Nanobody variants against a FeoA-like domain

The surface this nanobody covers is made mostly of beta strands, with neighbouring loops and a little of a helix. It belongs to a ferrous iron transporter FeoA-like domain-containing protein from Pseudomonadota. Every structure here is predicted, and every binding outcome is computed from those structures rather than measured.

Target sequence: MTSAAITTRLALSPDTLLLTALAPNRVTTIVGLTAAQGENNSSGLLQRLAELGFMAGETISVLRRGPGGREPIAVQVGDTVFALRRHEASCIQVKALT

Starting nanobody: QVQLVESGGGLVQAGGSLRLSCAASGFTSSLEAMAWFRRAPGKEREFVAAIILSMDLTFYTDSVKGRFTISRDHAKNTVSLQMNSLRPEDTAVYYCAAGRVARLSRREEYYDYWGQGTRVTVSA

Residues are numbered sequentially along each chain. Each trial alters the working design, the best so far, which is initially the starting nanobody.

What does M55I/L57Y do in the binder's CDR2 loop? It weakens predicted binding. Met55 originally lies against target Arg64, Arg65, Pro72, Ala74 and Ala83, and Leu57 against Arg64. The variant cannot be placed reliably, so its contacts are unknown, but branched isoleucine may fit poorly where flexible methionine sits.

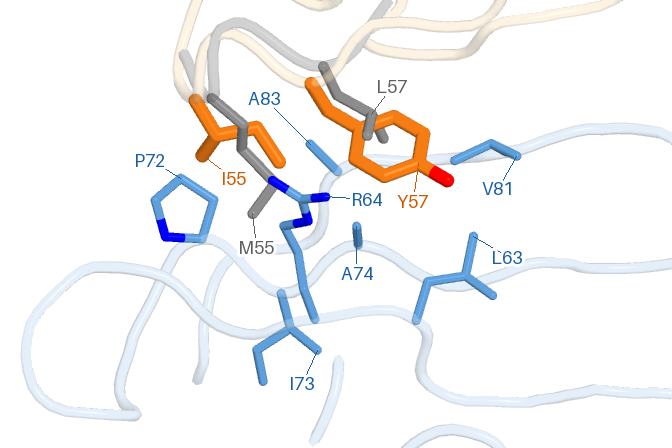
M55I/L57Y near target Arg64, Pro72 and Ala74, with old side chains gray, new ones orange and target residues blue. Only one of the repeated predictions is pictured each time, with dashes for its possible hydrogen bonds; some don't hold up in repeat predictions, and the text doesn't count them.

How does L57M/A102I fare? It scores below the working design, with no dependable pose. In CDR3, Ala102 forms a backbone-to-backbone hydrogen bond with target Ala83. A bulkier side chain could obstruct that close approach, though the substitution at 57 may also contribute.

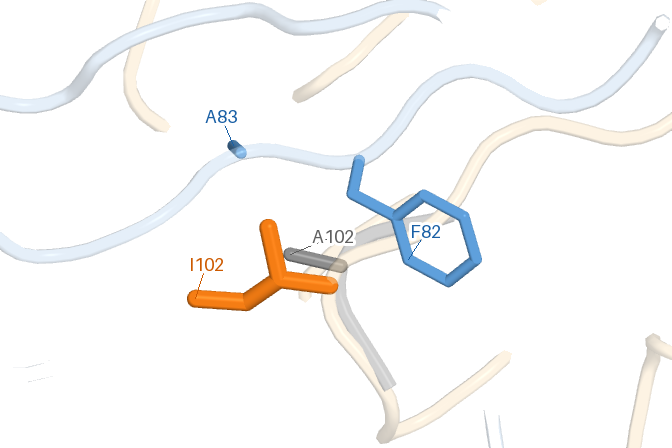
A102I beside target Phe82 and Ala83.

What follows from I52L/L57Y? The variant is predicted to bind more tightly and becomes the working design. Tyr57 extends beyond target Arg64 to Leu63, Ala74 and Val81, while binder Leu52 keeps target Ala83 but loses Phe82. The ring's wider nonpolar coverage plausibly outweighs this loss and reduced packing by binder Met55 and Val101. Since L57Y also appears in the first trial, suspicion there falls on M55I.

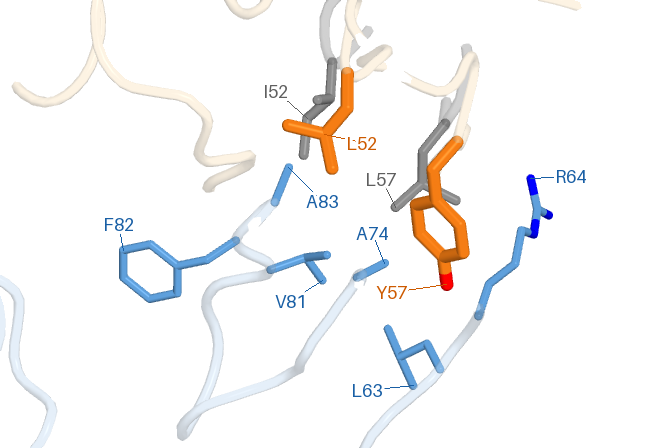
I52L/L57Y with target Leu63, Arg64, Ala74, Val81, Phe82 and Ala83.

Where does M55E/Y110Q rank? Far below the working design, and its placement is uncertain. Met55 rests on target Arg64, Pro72, Ile73 and Ala74, whereas Tyr110 in CDR3 only grazes Thr80. Burying glutamate's charge in this largely nonpolar patch is probably costly, even beside an arginine.

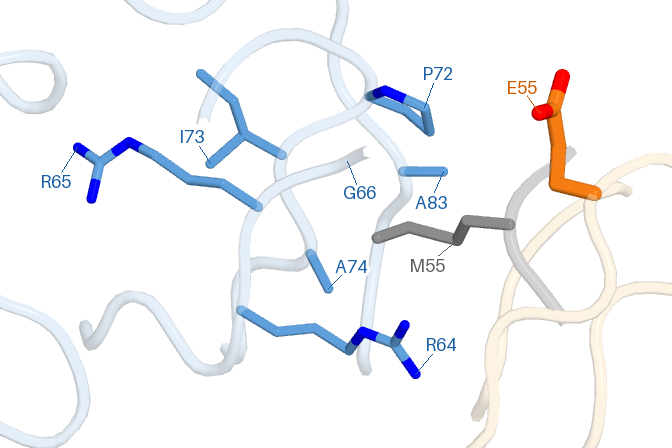
M55E among target Arg64, Pro72, Ile73 and Ala74.

What happens with Y57A/A102L? Predicted binding is much weaker, and no trustworthy arrangement emerges. Alanine removes the ring covering target Leu63, Arg64, Ala74 and Val81, while leucine may crowd the backbone bond to Ala83. Either could account for the drop.

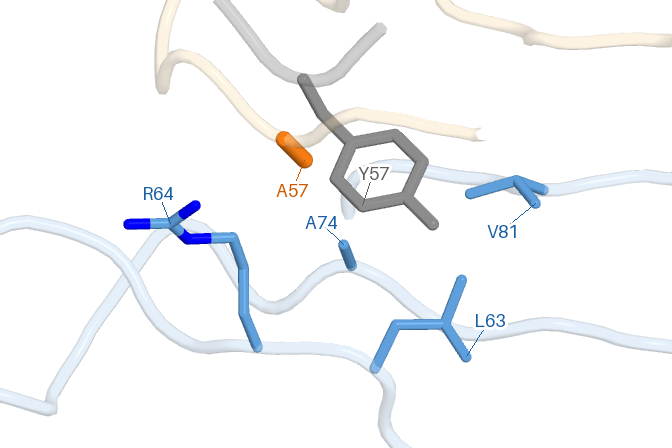
Y57A facing target Leu63, Arg64, Ala74 and Val81.

How does A102I/R103I compare? It is a far poorer predicted binder, without a settled pose. Arg103 lies along target Thr80 and Phe82, between binder residues that hydrogen-bond to the target's backbone. Adjacent beta-branched side chains might disturb that pairing.

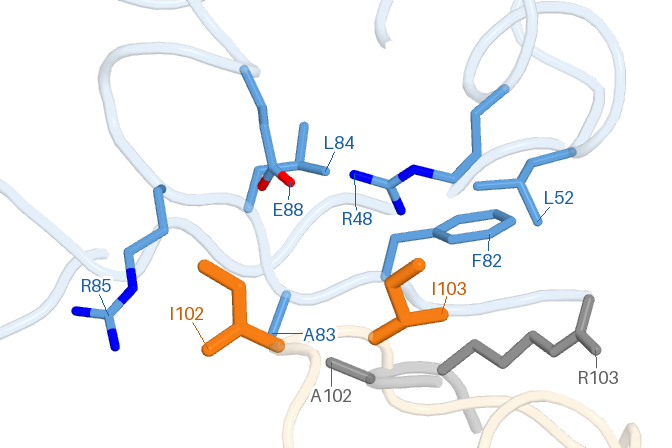
A102I/R103I near target Leu52, Phe82 and Ala83.

What is the effect of Y57D/S105T? The variant is predicted to bind far more weakly. Ser105 in CDR3 only brushes target Thr80, so the likelier cause is exchanging Tyr57's broad packing for a short, charged group near hydrophobic residues. The new contacts remain unresolved.

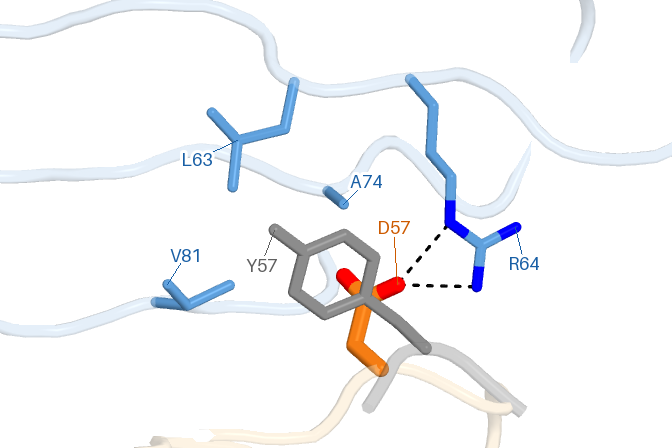
Y57D beside target Leu63, Arg64, Ala74 and Val81.

And S54F/M55G? This pair scores far below the working design and has no reliable position on the target. Glycine removes the side chain that covers target Pro72, Ile73 and Ala74. Ser54 sits at the fringe of target Pro72 and Ala83, where phenylalanine may lack room.

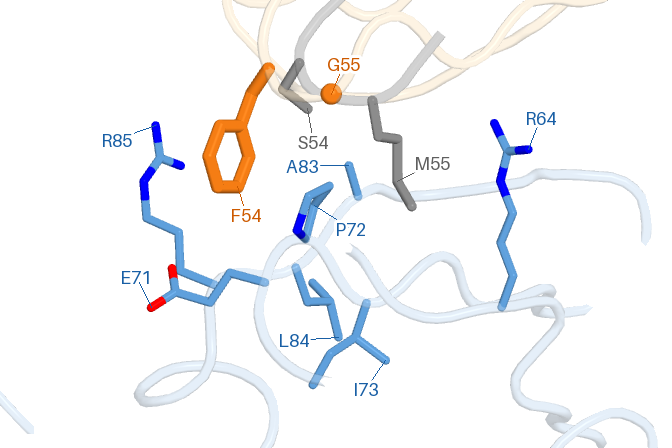
S54F/M55G with target Arg64, Pro72, Ile73 and Ala83.

What comes of D56E/S105Y? Much weaker predicted binding. Asp56 in CDR2 scarcely meets target Arg64, and Ser105 scarcely meets Thr80. With no credible model of the new complex, these light contacts do not explain the result.

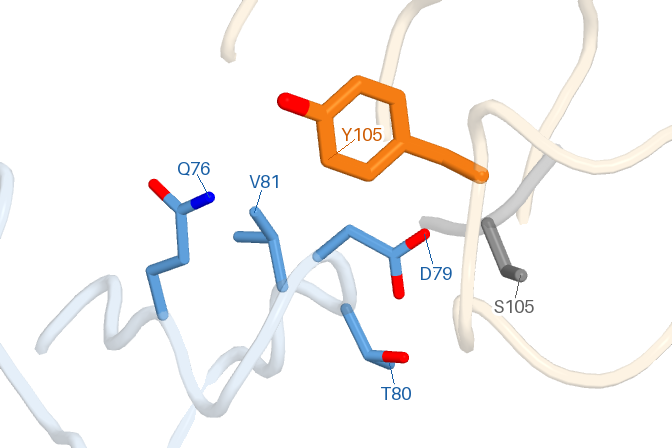
S105Y near target Gln76, Asp79, Thr80 and Val81.

How does L52W/Y57M turn out? It is a much poorer predicted binder whose orientation is unclear. Tryptophan may be too large for the space binder Leu52 occupies against target Ala83, and methionine may not reproduce Tyr57's packing.

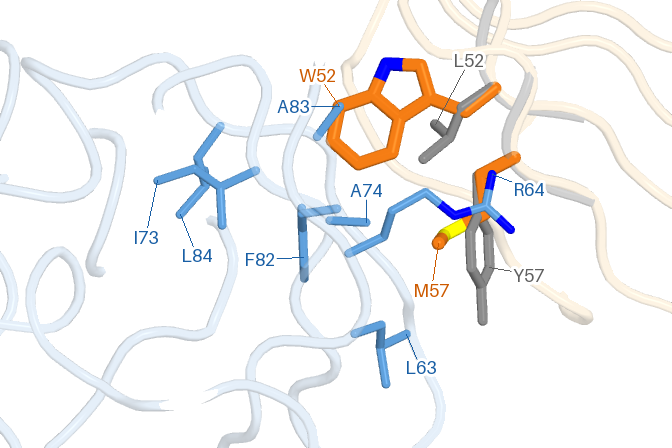
L52W/Y57M laid onto the earlier design's pose, near target Arg64, Ala74, Phe82 and Ala83.

What about M55Q/Y57M? Predicted binding is far weaker, and the pose is doubtful. Glutamine is about as long as methionine but would bring a polar amide to target Pro72, Ile73 and Ala74. That suggests length alone is insufficient at 55, although losing Tyr57 confounds the comparison.

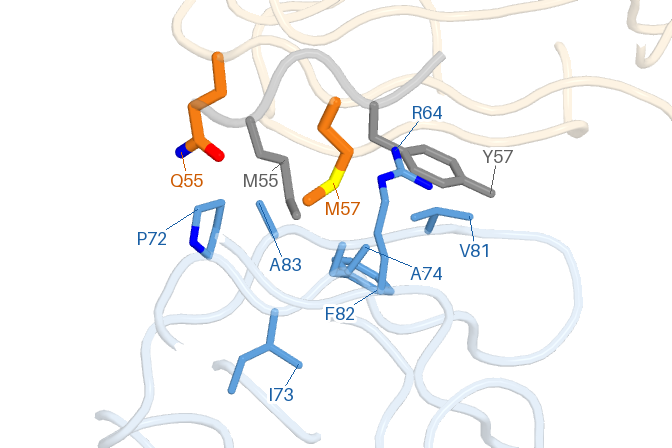
M55Q/Y57M among target Arg64, Pro72, Ile73, Ala74 and Val81.

What does V101I/Y110L do in CDR3? It scores above the working design and replaces it. Val101 hardly reaches Leu52 on the target's helix, whereas the larger Ile101 rests against it, a suitable hydrophobic match. Leu110, like tyrosine, only skims target Thr80. Elsewhere, binder Arg107 gains a salt bridge to target Asp79, so the improvement may have several sources.

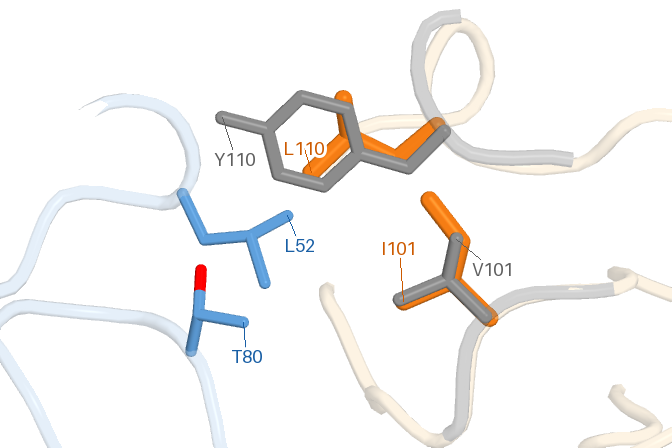
V101I/Y110L with target Leu52 and Thr80.

Where does M55V/R107N stand? It is predicted to bind much more weakly and cannot be positioned with confidence. Neutral asparagine cannot keep the salt bridge to target Asp79, and valine is probably too short to match Met55's spread across target Arg64, Pro72, Ile73 and Ala74.

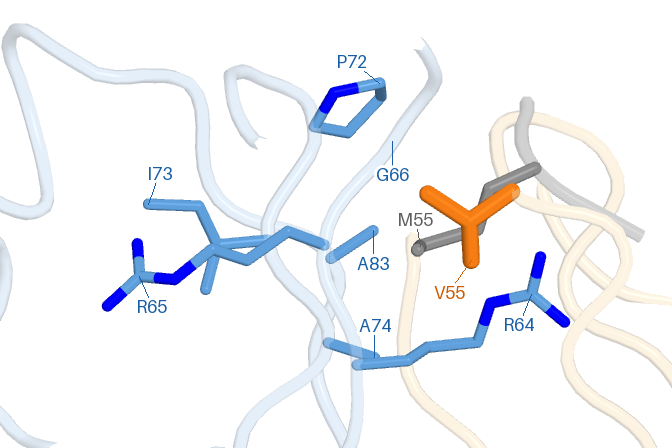
M55V near target Arg64, Pro72, Ile73 and Ala74.

How does S54Y/A102M score? Far below the working design, leaving the new interface undefined. Both substitutions enlarge small residues near target Ala83, which Ser54 grazes and Ala102 hydrogen-bonds. Crowding would fit every enlargement tried at these positions, though none is tested alone.

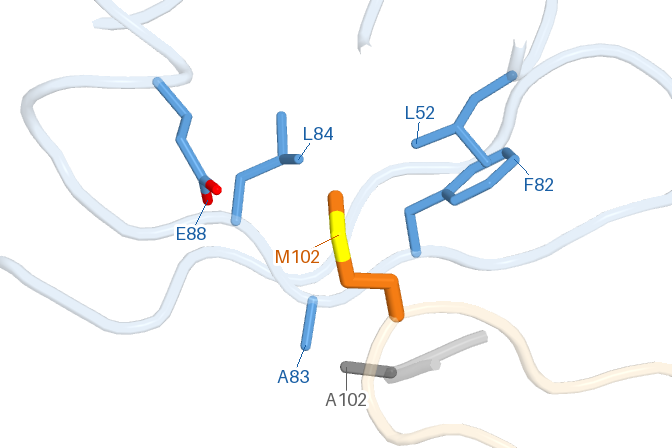
A102M beside target Leu52, Phe82 and Ala83.

What results from Y57T/L104I? Predicted binding is stronger, and both substitutions join the working design. Thr57 gives up packing on target Leu63, Arg64 and Val81, but keeps Ala74 and hydrogen-bonds to Arg64, so a ring is not essential here. In CDR3, Ile104 retains leucine's backbone bond to target Val81 and adds packing against it. Binder Met55 also regains target Ala83, and binder Ser105 settles against Thr80. Neither substitution can be credited alone.

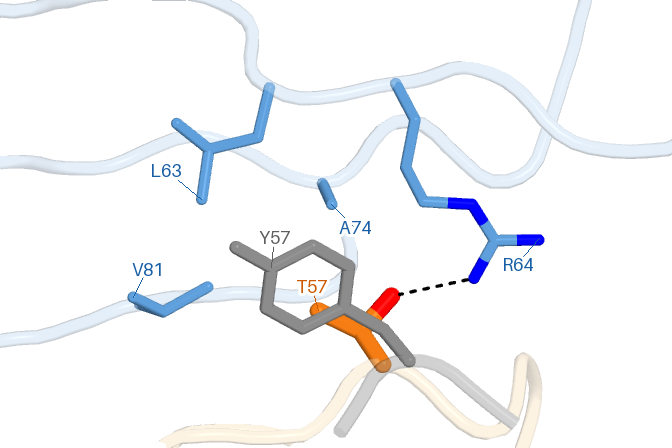
Y57T facing target Leu63, Arg64, Ala74 and Val81.

What does L52Y/F59S give? A far poorer predicted binder, with no convincing pose. Phe59 in CDR2 has only marginal contact with target Asp79, while binder Leu52 sits against Ala83. Tyrosine, like tryptophan, may overfill that space, though a structural role for Phe59 cannot be excluded.

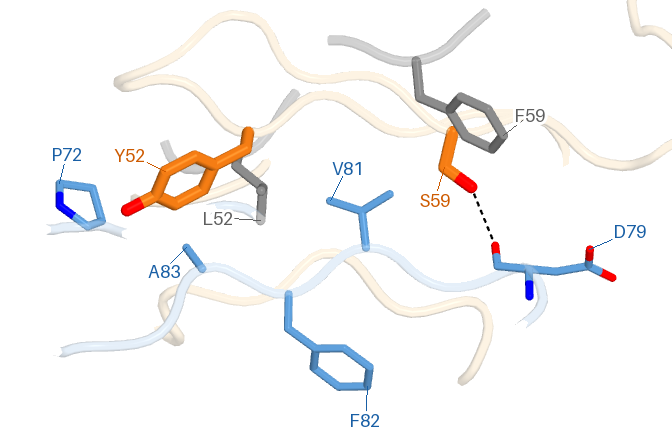
L52Y/F59S near target Asp79, Phe82 and Ala83.

The best design overall carries I52L/L57T/V101I/L104I/Y110L and is predicted to bind far more tightly than the start.

Its sequence: QVQLVESGGGLVQAGGSLRLSCAASGFTSSLEAMAWFRRAPGKEREFVAAILLSMDTTFYTDSVKGRFTISRDHAKNTVSLQMNSLRPEDTAVYYCAAGRIARISRREELYDYWGQGTRVTVSA

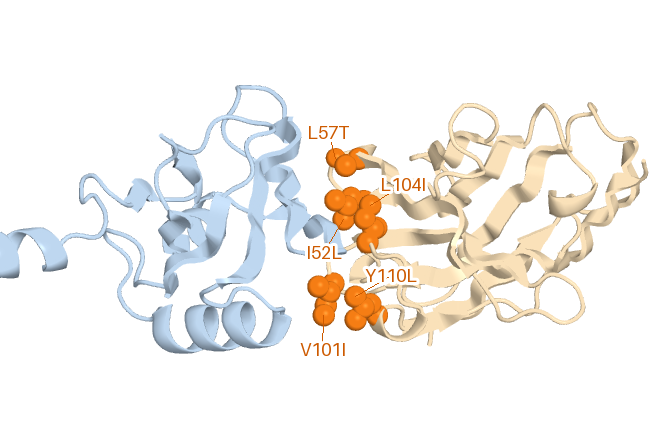
The whole final complex, with the target pale blue, the binder pale orange and side chains that differ from the start as orange spheres.

The predictions favor a CDR3 that pairs with the target's strand, through backbone hydrogen bonds from binder 102 to Ala83 and from binder 104 to Val81. Small alanine suits 102, and hydrophobic isoleucines suit 104 and 101, the latter reaching target Leu52. Binder Arg103 lies along target Thr80 and Phe82, Ser105 meets Thr80, and Arg107 supplies a positive charge for Asp79.

In CDR2, they favor flexible, nonpolar methionine at 55 against the target patch around Pro72 and Ala74, and an aliphatic residue such as leucine at 52. Position 57 can use tyrosine for broad packing or, alongside Ile104, threonine to hydrogen-bond with target Arg64. Because substitutions come in pairs, the warnings are inferences: avoid replacing Met55, enlarging Ala102, putting aromatic rings at 52 or 54, or choosing alanine, aspartate or methionine at 57.